Designing a nanobody against the ribonuclease P protein of Effusibacillus

How do you grip a surface that is part grease and part charge? Our site, on the protein component of ribonuclease P from Effusibacillus, places aromatic and aliphatic side chains among lysines, an arginine, serines and glutamines. A binder that covers it must make up for the water it strips from those polar groups.

Here is the target: MNSIHRLKDNRDFQKVFQKGKSFANRYLVLYHAPNQLDHYRVGFSVSKKVGNAVVRNRVKRYLREAVRAEGPDPSLPVDFVIIARPSSAGLDFDGFRKNLVHLLMKTGYIKKESRVNK

And here is the starting nanobody: QVQLQESGGGLVQAGGSLRLSCAASGNSVIGLVRGWYRQAPGKEREFVAGINWEGDTKYADSVKGRFTISRDNAKNTVYLQMNSLKPEDTAVYYCAVWFTTDIDDERPERYWGQGTQVTVSS

Numbering runs sequentially along each chain, without an antibody scheme. All the structures and binding effects are computed rather than measured, and they may be mistaken.

At the outset, the nanobody's CDR1 loop lies against target F17, A24, V29 and Y31. CDR2 meets target S47, K49 and P86, while CDR3 reaches from the target helix bearing Q14, F17 and Q18 across to S45, K48 and I83. Each design is built on, and compared with, the best so far, which we call the incumbent. Substitutions are always in the binder.

We begin with W53D and E54D in CDR2, plus W98L in CDR3. W53 grazes target R85, E54 hydrogen bonds to target S47 and K49 and rests against P86, and W98 has no lasting contact. The design ranks better and becomes the incumbent. D53 forms a salt bridge with R85, D54 keeps the hydrogen bonds, and L98 stays out of contact. The new charge pair is a likely reason, though the three substitutions are not separated here.

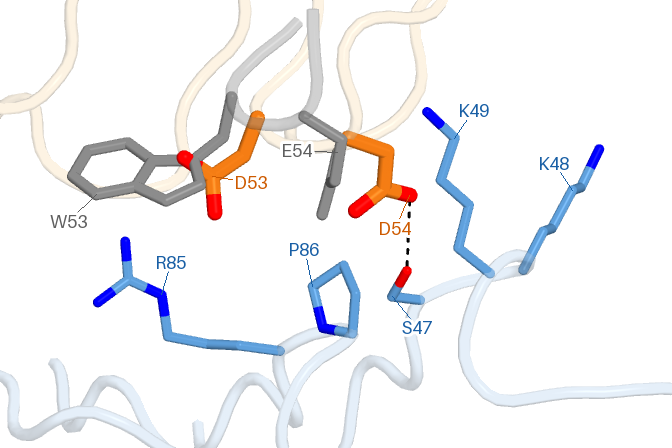
E54D and W53D near target S47, K49 and R85, with old side chains gray, new ones orange and target residues blue. Here and below, any dashes link polar atoms that lie close in one sampled model; the description keeps to bonds found in a majority of the models.

Next, D54N changes the aspartate that hydrogen bonds to target S47 and K49. The predicted effect is negative. N54 still bonds to S47 and touches K49 and P86, but the backbone hydrogen bond to K49 is gone. Since the two side chains are nearly the same size, negative charge probably matters beside this lysine.

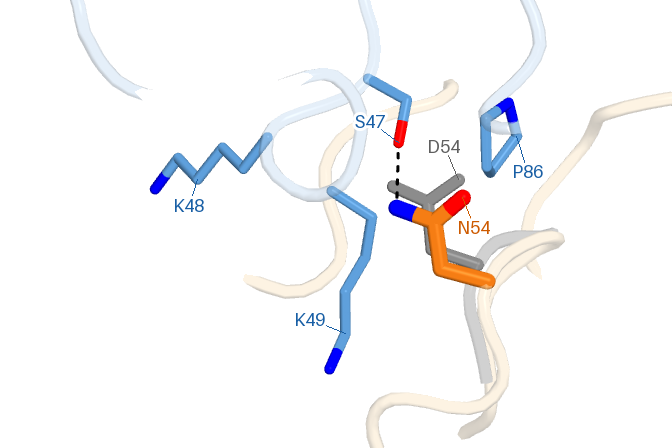
D54N beside target S47, K48, K49 and P86.

Now consider I30Y, L32I, D56N and F99Y. I30 lies on the target's strand residues A24 and V29, with a backbone hydrogen bond to Y31. L32 covers target F17 and Y31, D56 skims K49, and F99 rests on F17 and Q18. This design ranks far worse, and it cannot be placed reliably on the target. Reshaping the hydrophobic contacts may spoil their fit, but we cannot single out a cause.

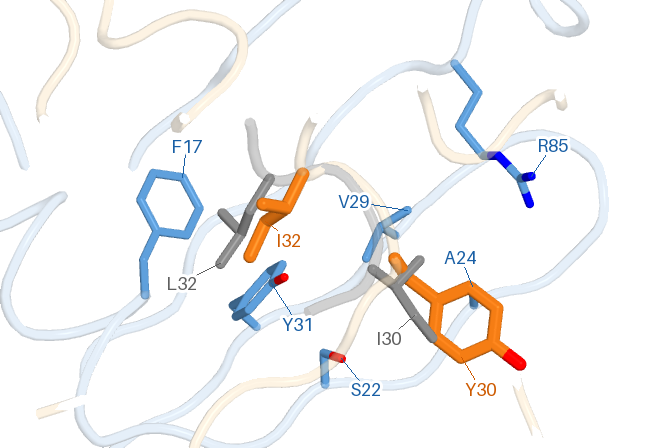
I30Y and L32I with target F17, A24, V29 and Y31.

Another design combines D54E, at the contact with target S47 and K49, F99W, over target F17 and Q18, and D105L, where the aspartate brushes target N10 and Q14. The set is predicted to be tolerated, without gain, so the incumbent stays. E54 trades its hydrogen bonds for contact with P86, W99 adds Q14, and L105 remains peripheral. Binder S28 also loses its backbone bond to target Y31. Extra packing may be offsetting lost hydrogen bonds.

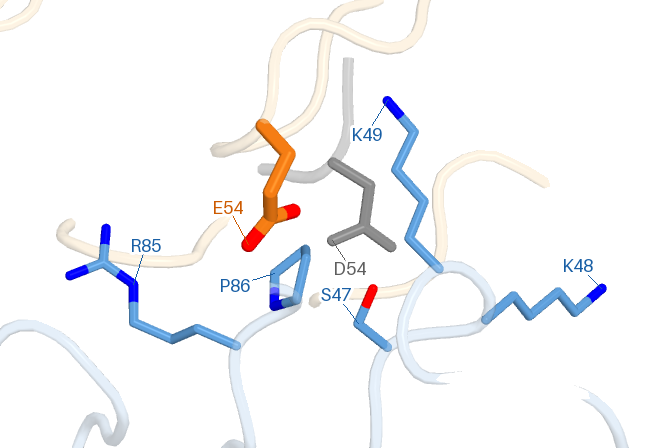
D54E among target S47, K49, R85 and P86.

What about T101Q? This CDR3 threonine sits against target F17 and I83 and hydrogen bonds to S45. The ranking is about the same, and we keep threonine. Glutamine gives up F17 but preserves the other contacts, which apparently suffices.

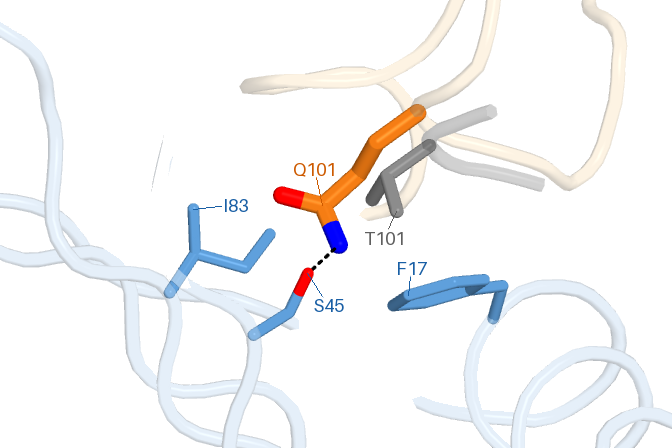
T101Q with target F17, S45 and I83.

We turn to S28A, V29I, L32F and E109N. Binder S28 makes a backbone hydrogen bond to target Y31, binder V29 grazes the same tyrosine, and L32 lies against it and F17. E109 makes a backbone hydrogen bond to target Q14. The design is predicted to bind far worse, and no dependable pose emerges. A phenyl ring could crowd position 32, but with four changes that is a guess.

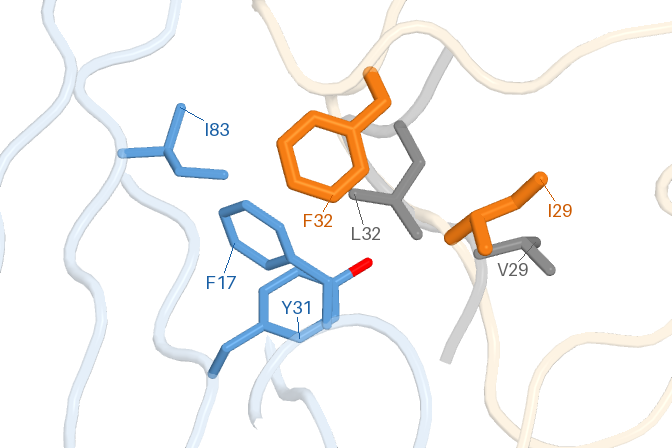
L32F and V29I near target F17, Y31 and I83.

G31F puts a ring on a CDR1 glycine that only just reaches target I83. The predicted effect is strongly negative, and the binder's position becomes uncertain. With both neighbours pressed against the target, there is plausibly no room for a ring.

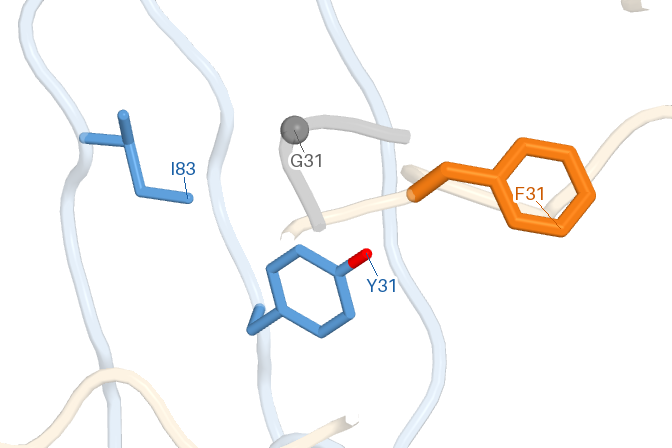
G31F laid onto the earlier pose, with target Y31 and I83.

R107S shortens a CDR3 arginine that has no persistent target contact. The predicted effect is neutral, and the substitution is not kept. S107 brushes target Q14, and binder N27 picks up target S22. Removing a positive charge might seem attractive against a basic site, but this one is probably too peripheral to matter.

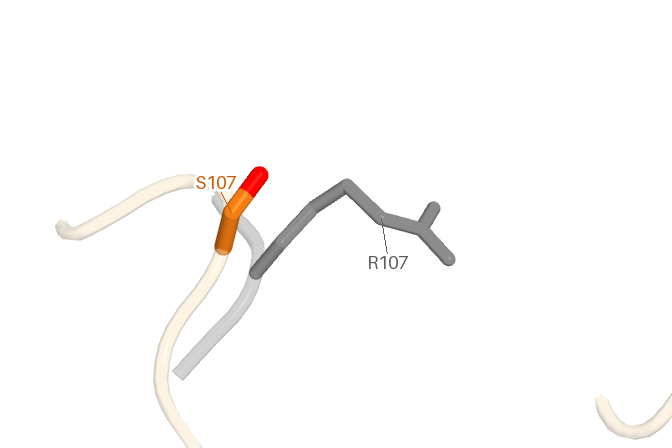
R107S, with no target residue close enough to draw.

Back at the glycine near target I83, we try G31I. This is predicted to diminish binding sharply, leaving no trustworthy pose. A branched aliphatic group fares like the ring, which suggests that the loop needs either glycine's small size or its backbone freedom.

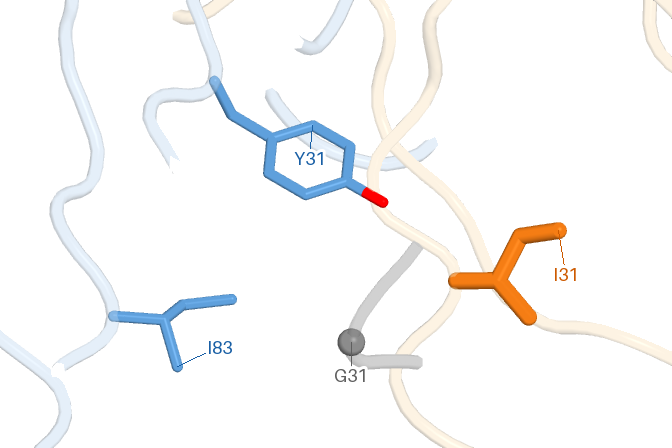
G31I laid onto the earlier pose, beside target Y31 and I83.

Now V29I comes alone, adding a carbon to the binder valine that grazes target Y31. It is predicted to boost binding, and we carry it forward. I29 lightly touches both target S22 and Y31. It may fill a little space at the rim, though such faint contacts hardly explain the gain. The earlier setback involving V29I therefore probably arose from its companions.

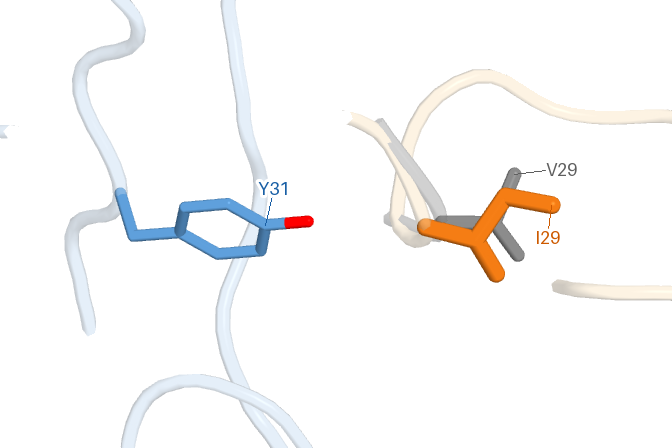
V29I next to target Y31.

T101P replaces the threonine that touches target F17 and I83 and bonds to S45. It is predicted to be severely damaging. Proline meets S47 and I83 but loses F17 and the S45 bond, and the binder shifts. Binder V2 gains a backbone bond with target Q18, D56 a salt bridge with K49, and D102 a contact with K48, while E109 loses its backbone bond to Q14. In this setting, the gains seem not to cover the losses.

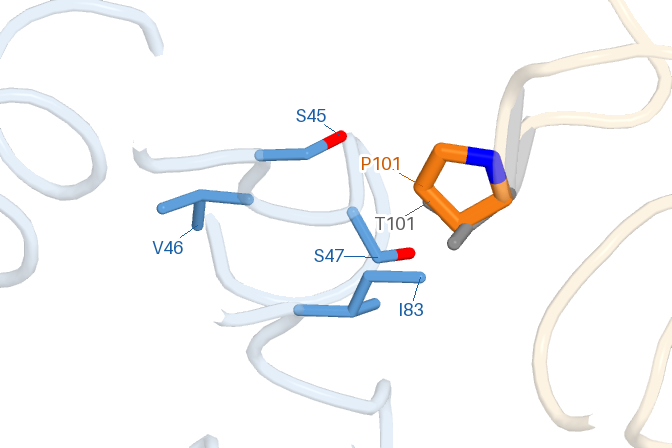
T101P with target S45, V46, S47 and I83, the old binder laid onto the new pose.

The next design makes T101P, at that same contact with target F17, S45 and I83, together with N52D, E106D and Y111L, at positions with no stable target contact. It is predicted to bind better, and all four substitutions enter the incumbent. D52 forms a salt bridge with target K49, P101 rests on S47, L111 grazes Q18, and D106 remains free.

Again the pose moves. Binder Q1 meets target K19, V2 pairs backbones with Q18, and N27 bonds to the backbone of G20. Binder S28 lets go of target Y31, and D54 exchanges its hydrogen bonds for a salt bridge with K49. Perhaps the added acid makes a shifted pose worthwhile, although its role is not isolated. Notice that a substitution costly by itself can belong to a favorable combination.

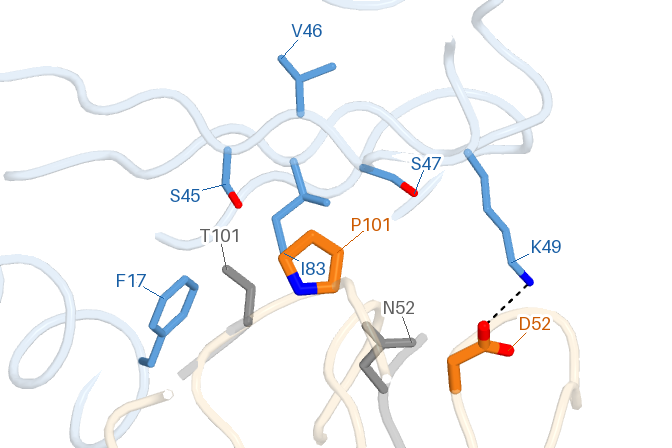
T101P and N52D with target F17, S45, S47, K49 and I83.

From here we try D53L, E109Y and L111I. D53 pairs with target R85, E109 lies against target Q14 and hydrogen bonds to it, and L111 skims target Q18. The design ranks far worse. L53 touches R85 and P86 and makes a backbone bond to R85, Y109 lies on N10 and Q14, and I111 loses contact. Binder N27 gains a bond to the backbone of target K19, but I30 slips off A24. The new contacts seem a poor trade for the salt bridge and the Q14 hydrogen bond.

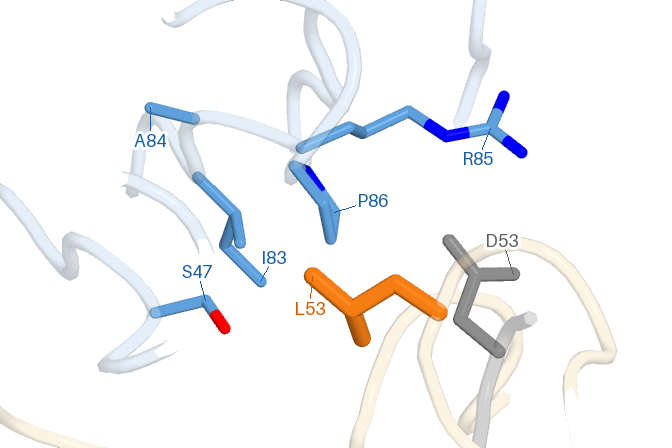
D53L near target I83, A84, R85 and P86.

D53Y, E109I and L111Y alter the same partners of target R85, Q14 and Q18. Here the predicted effect is heavily negative. Y53 scarcely reaches R85, I109 rests on N10 and Q14, and Y111 leans on Q18. Binder D102 also loses its hydrogen bonds to target S47 and K48. Once more, bulk appears unable to replace polar pairing.

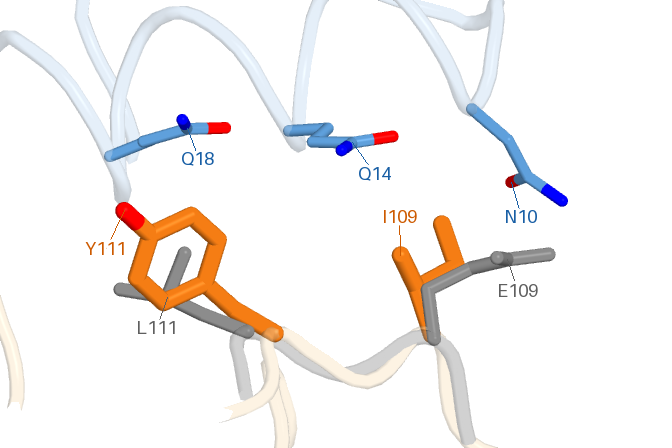
E109I and L111Y with target N10, Q14 and Q18.

D53G simply removes the side chain that pairs with target R85. Predicted binding is greatly diminished. Glycine hardly touches the arginine, and with nothing else substituted, this is our clearest evidence for the salt bridge. Its loss could account for much of the previous two results, so they say less about positions 109 and 111.

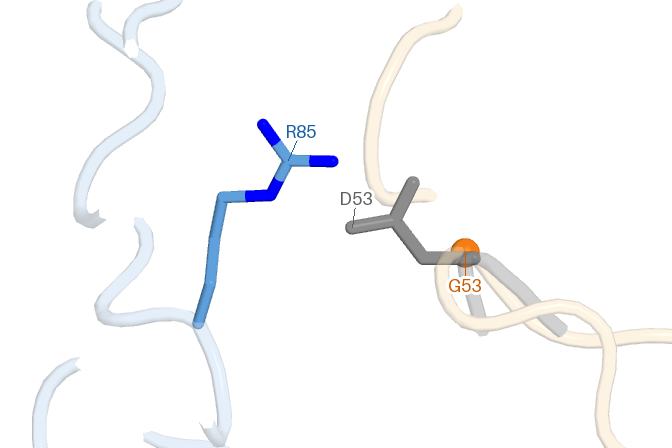
D53G beside target R85.

Now take D53L, D106P, E109Y and L111Y. D106 has no regular partner, while the other three meet target R85, Q14 and, faintly, Q18. The combination is predicted to bind much worse. L53 lies against R85, P106 grazes K48, Y109 covers N10 and Q14, and Y111 finds no steady contact. In CDR1, N27 releases target G20, S28 moves its backbone bond from S22 to Y31, and I30 leaves A24. The missing charge pair is again a likely contributor.

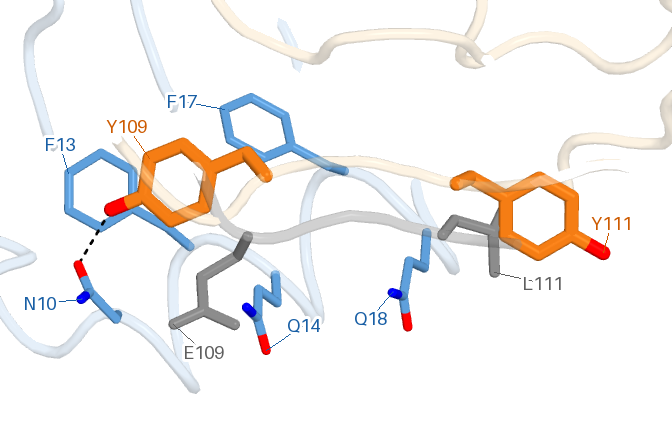
E109Y and L111Y near target N10, Q14, F17 and Q18.

Then come I29E, I30N and F99L. I29 brushes target Y31, I30 bonds to that tyrosine through the backbone and covers target A24 and V29, and F99 spans target Q14, F17 and Q18. The set is predicted to be highly damaging, with no reliable pose to inspect. Putting polar groups against a hydrophobic patch is a plausible cost, as is losing the ring at 99.

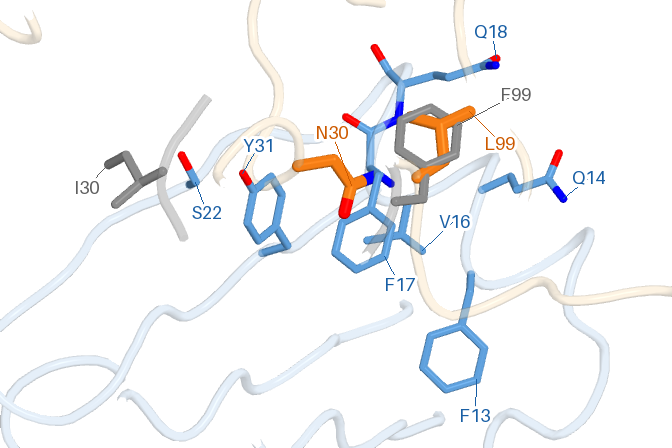
I30N and F99L laid onto the earlier pose, with target Q14, F17, Q18 and Y31.

D52N, D54E and P101T restore three starting residues. Both aspartates form salt bridges with target K49, D54 also touches P86, and P101 rests on S47. The design ranks worse, so the incumbent stands. N52 loses contact, E54 bonds to S47 and touches K49 and P86, and T101 recovers F17, S45 and I83. As the pose shifts, binder E109 regains its backbone bond to target Q14, but Q1, V2 and N27 release K19, Q18 and G20. The acids and the proline may well work as a set.

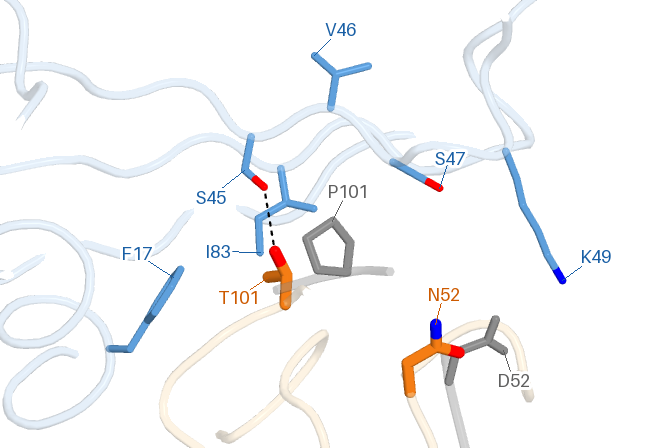
P101T and D52N with target F17, S45, S47, K49 and I83.

The best design overall thus carries V29I, N52D, W53D, E54D, W98L, T101P, E106D and Y111L. It ranks far better than the start, and its interface is modelled with confidence.

Its sequence is: QVQLQESGGGLVQAGGSLRLSCAASGNSIIGLVRGWYRQAPGKEREFVAGIDDDGDTKYADSVKGRFTISRDNAKNTVYLQMNSLKPEDTAVYYCAVLFTPDIDDDRPERLWGQGTQVTVSS

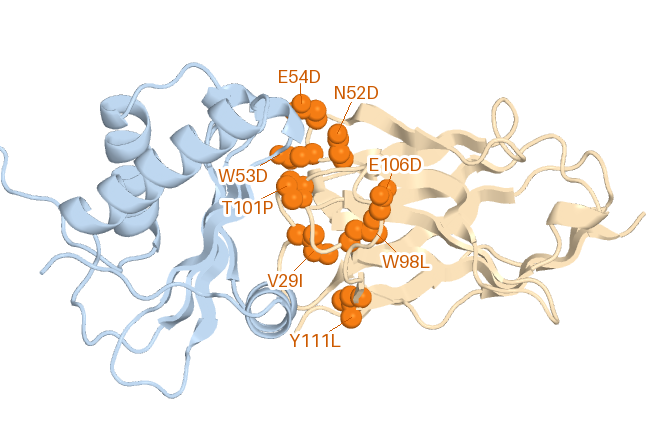
The whole final complex, with the target pale blue, the binder pale orange and the side chains that differ from the start as orange spheres.

So what does this target want? The predictions favor an acidic CDR2, with aspartate at 53 facing target R85, the best supported charge pair, and aspartates at 52, 54 and 56 around target K49. In CDR1 they favor isoleucine at 29 and glycine at 31, with aliphatic I30 on target A24 and V29 and L32 on target F17, Y31 and I83.

Along the target helix, the favored design has an aromatic residue at 99 and a hydrogen bond from E109 to Q14, with the binder's N-terminus against Q18 and K19. Binder D102 engages target S47 and K48, and proline at 101 is favored only in company with its accompanying substitutions. The predictions argue against removing the charge at 53 or 54 and against bulk at 31. More tentatively, since those substitutions came in groups, they also disfavor polar or aromatic replacements at 30 and reshaping the leucine at 32.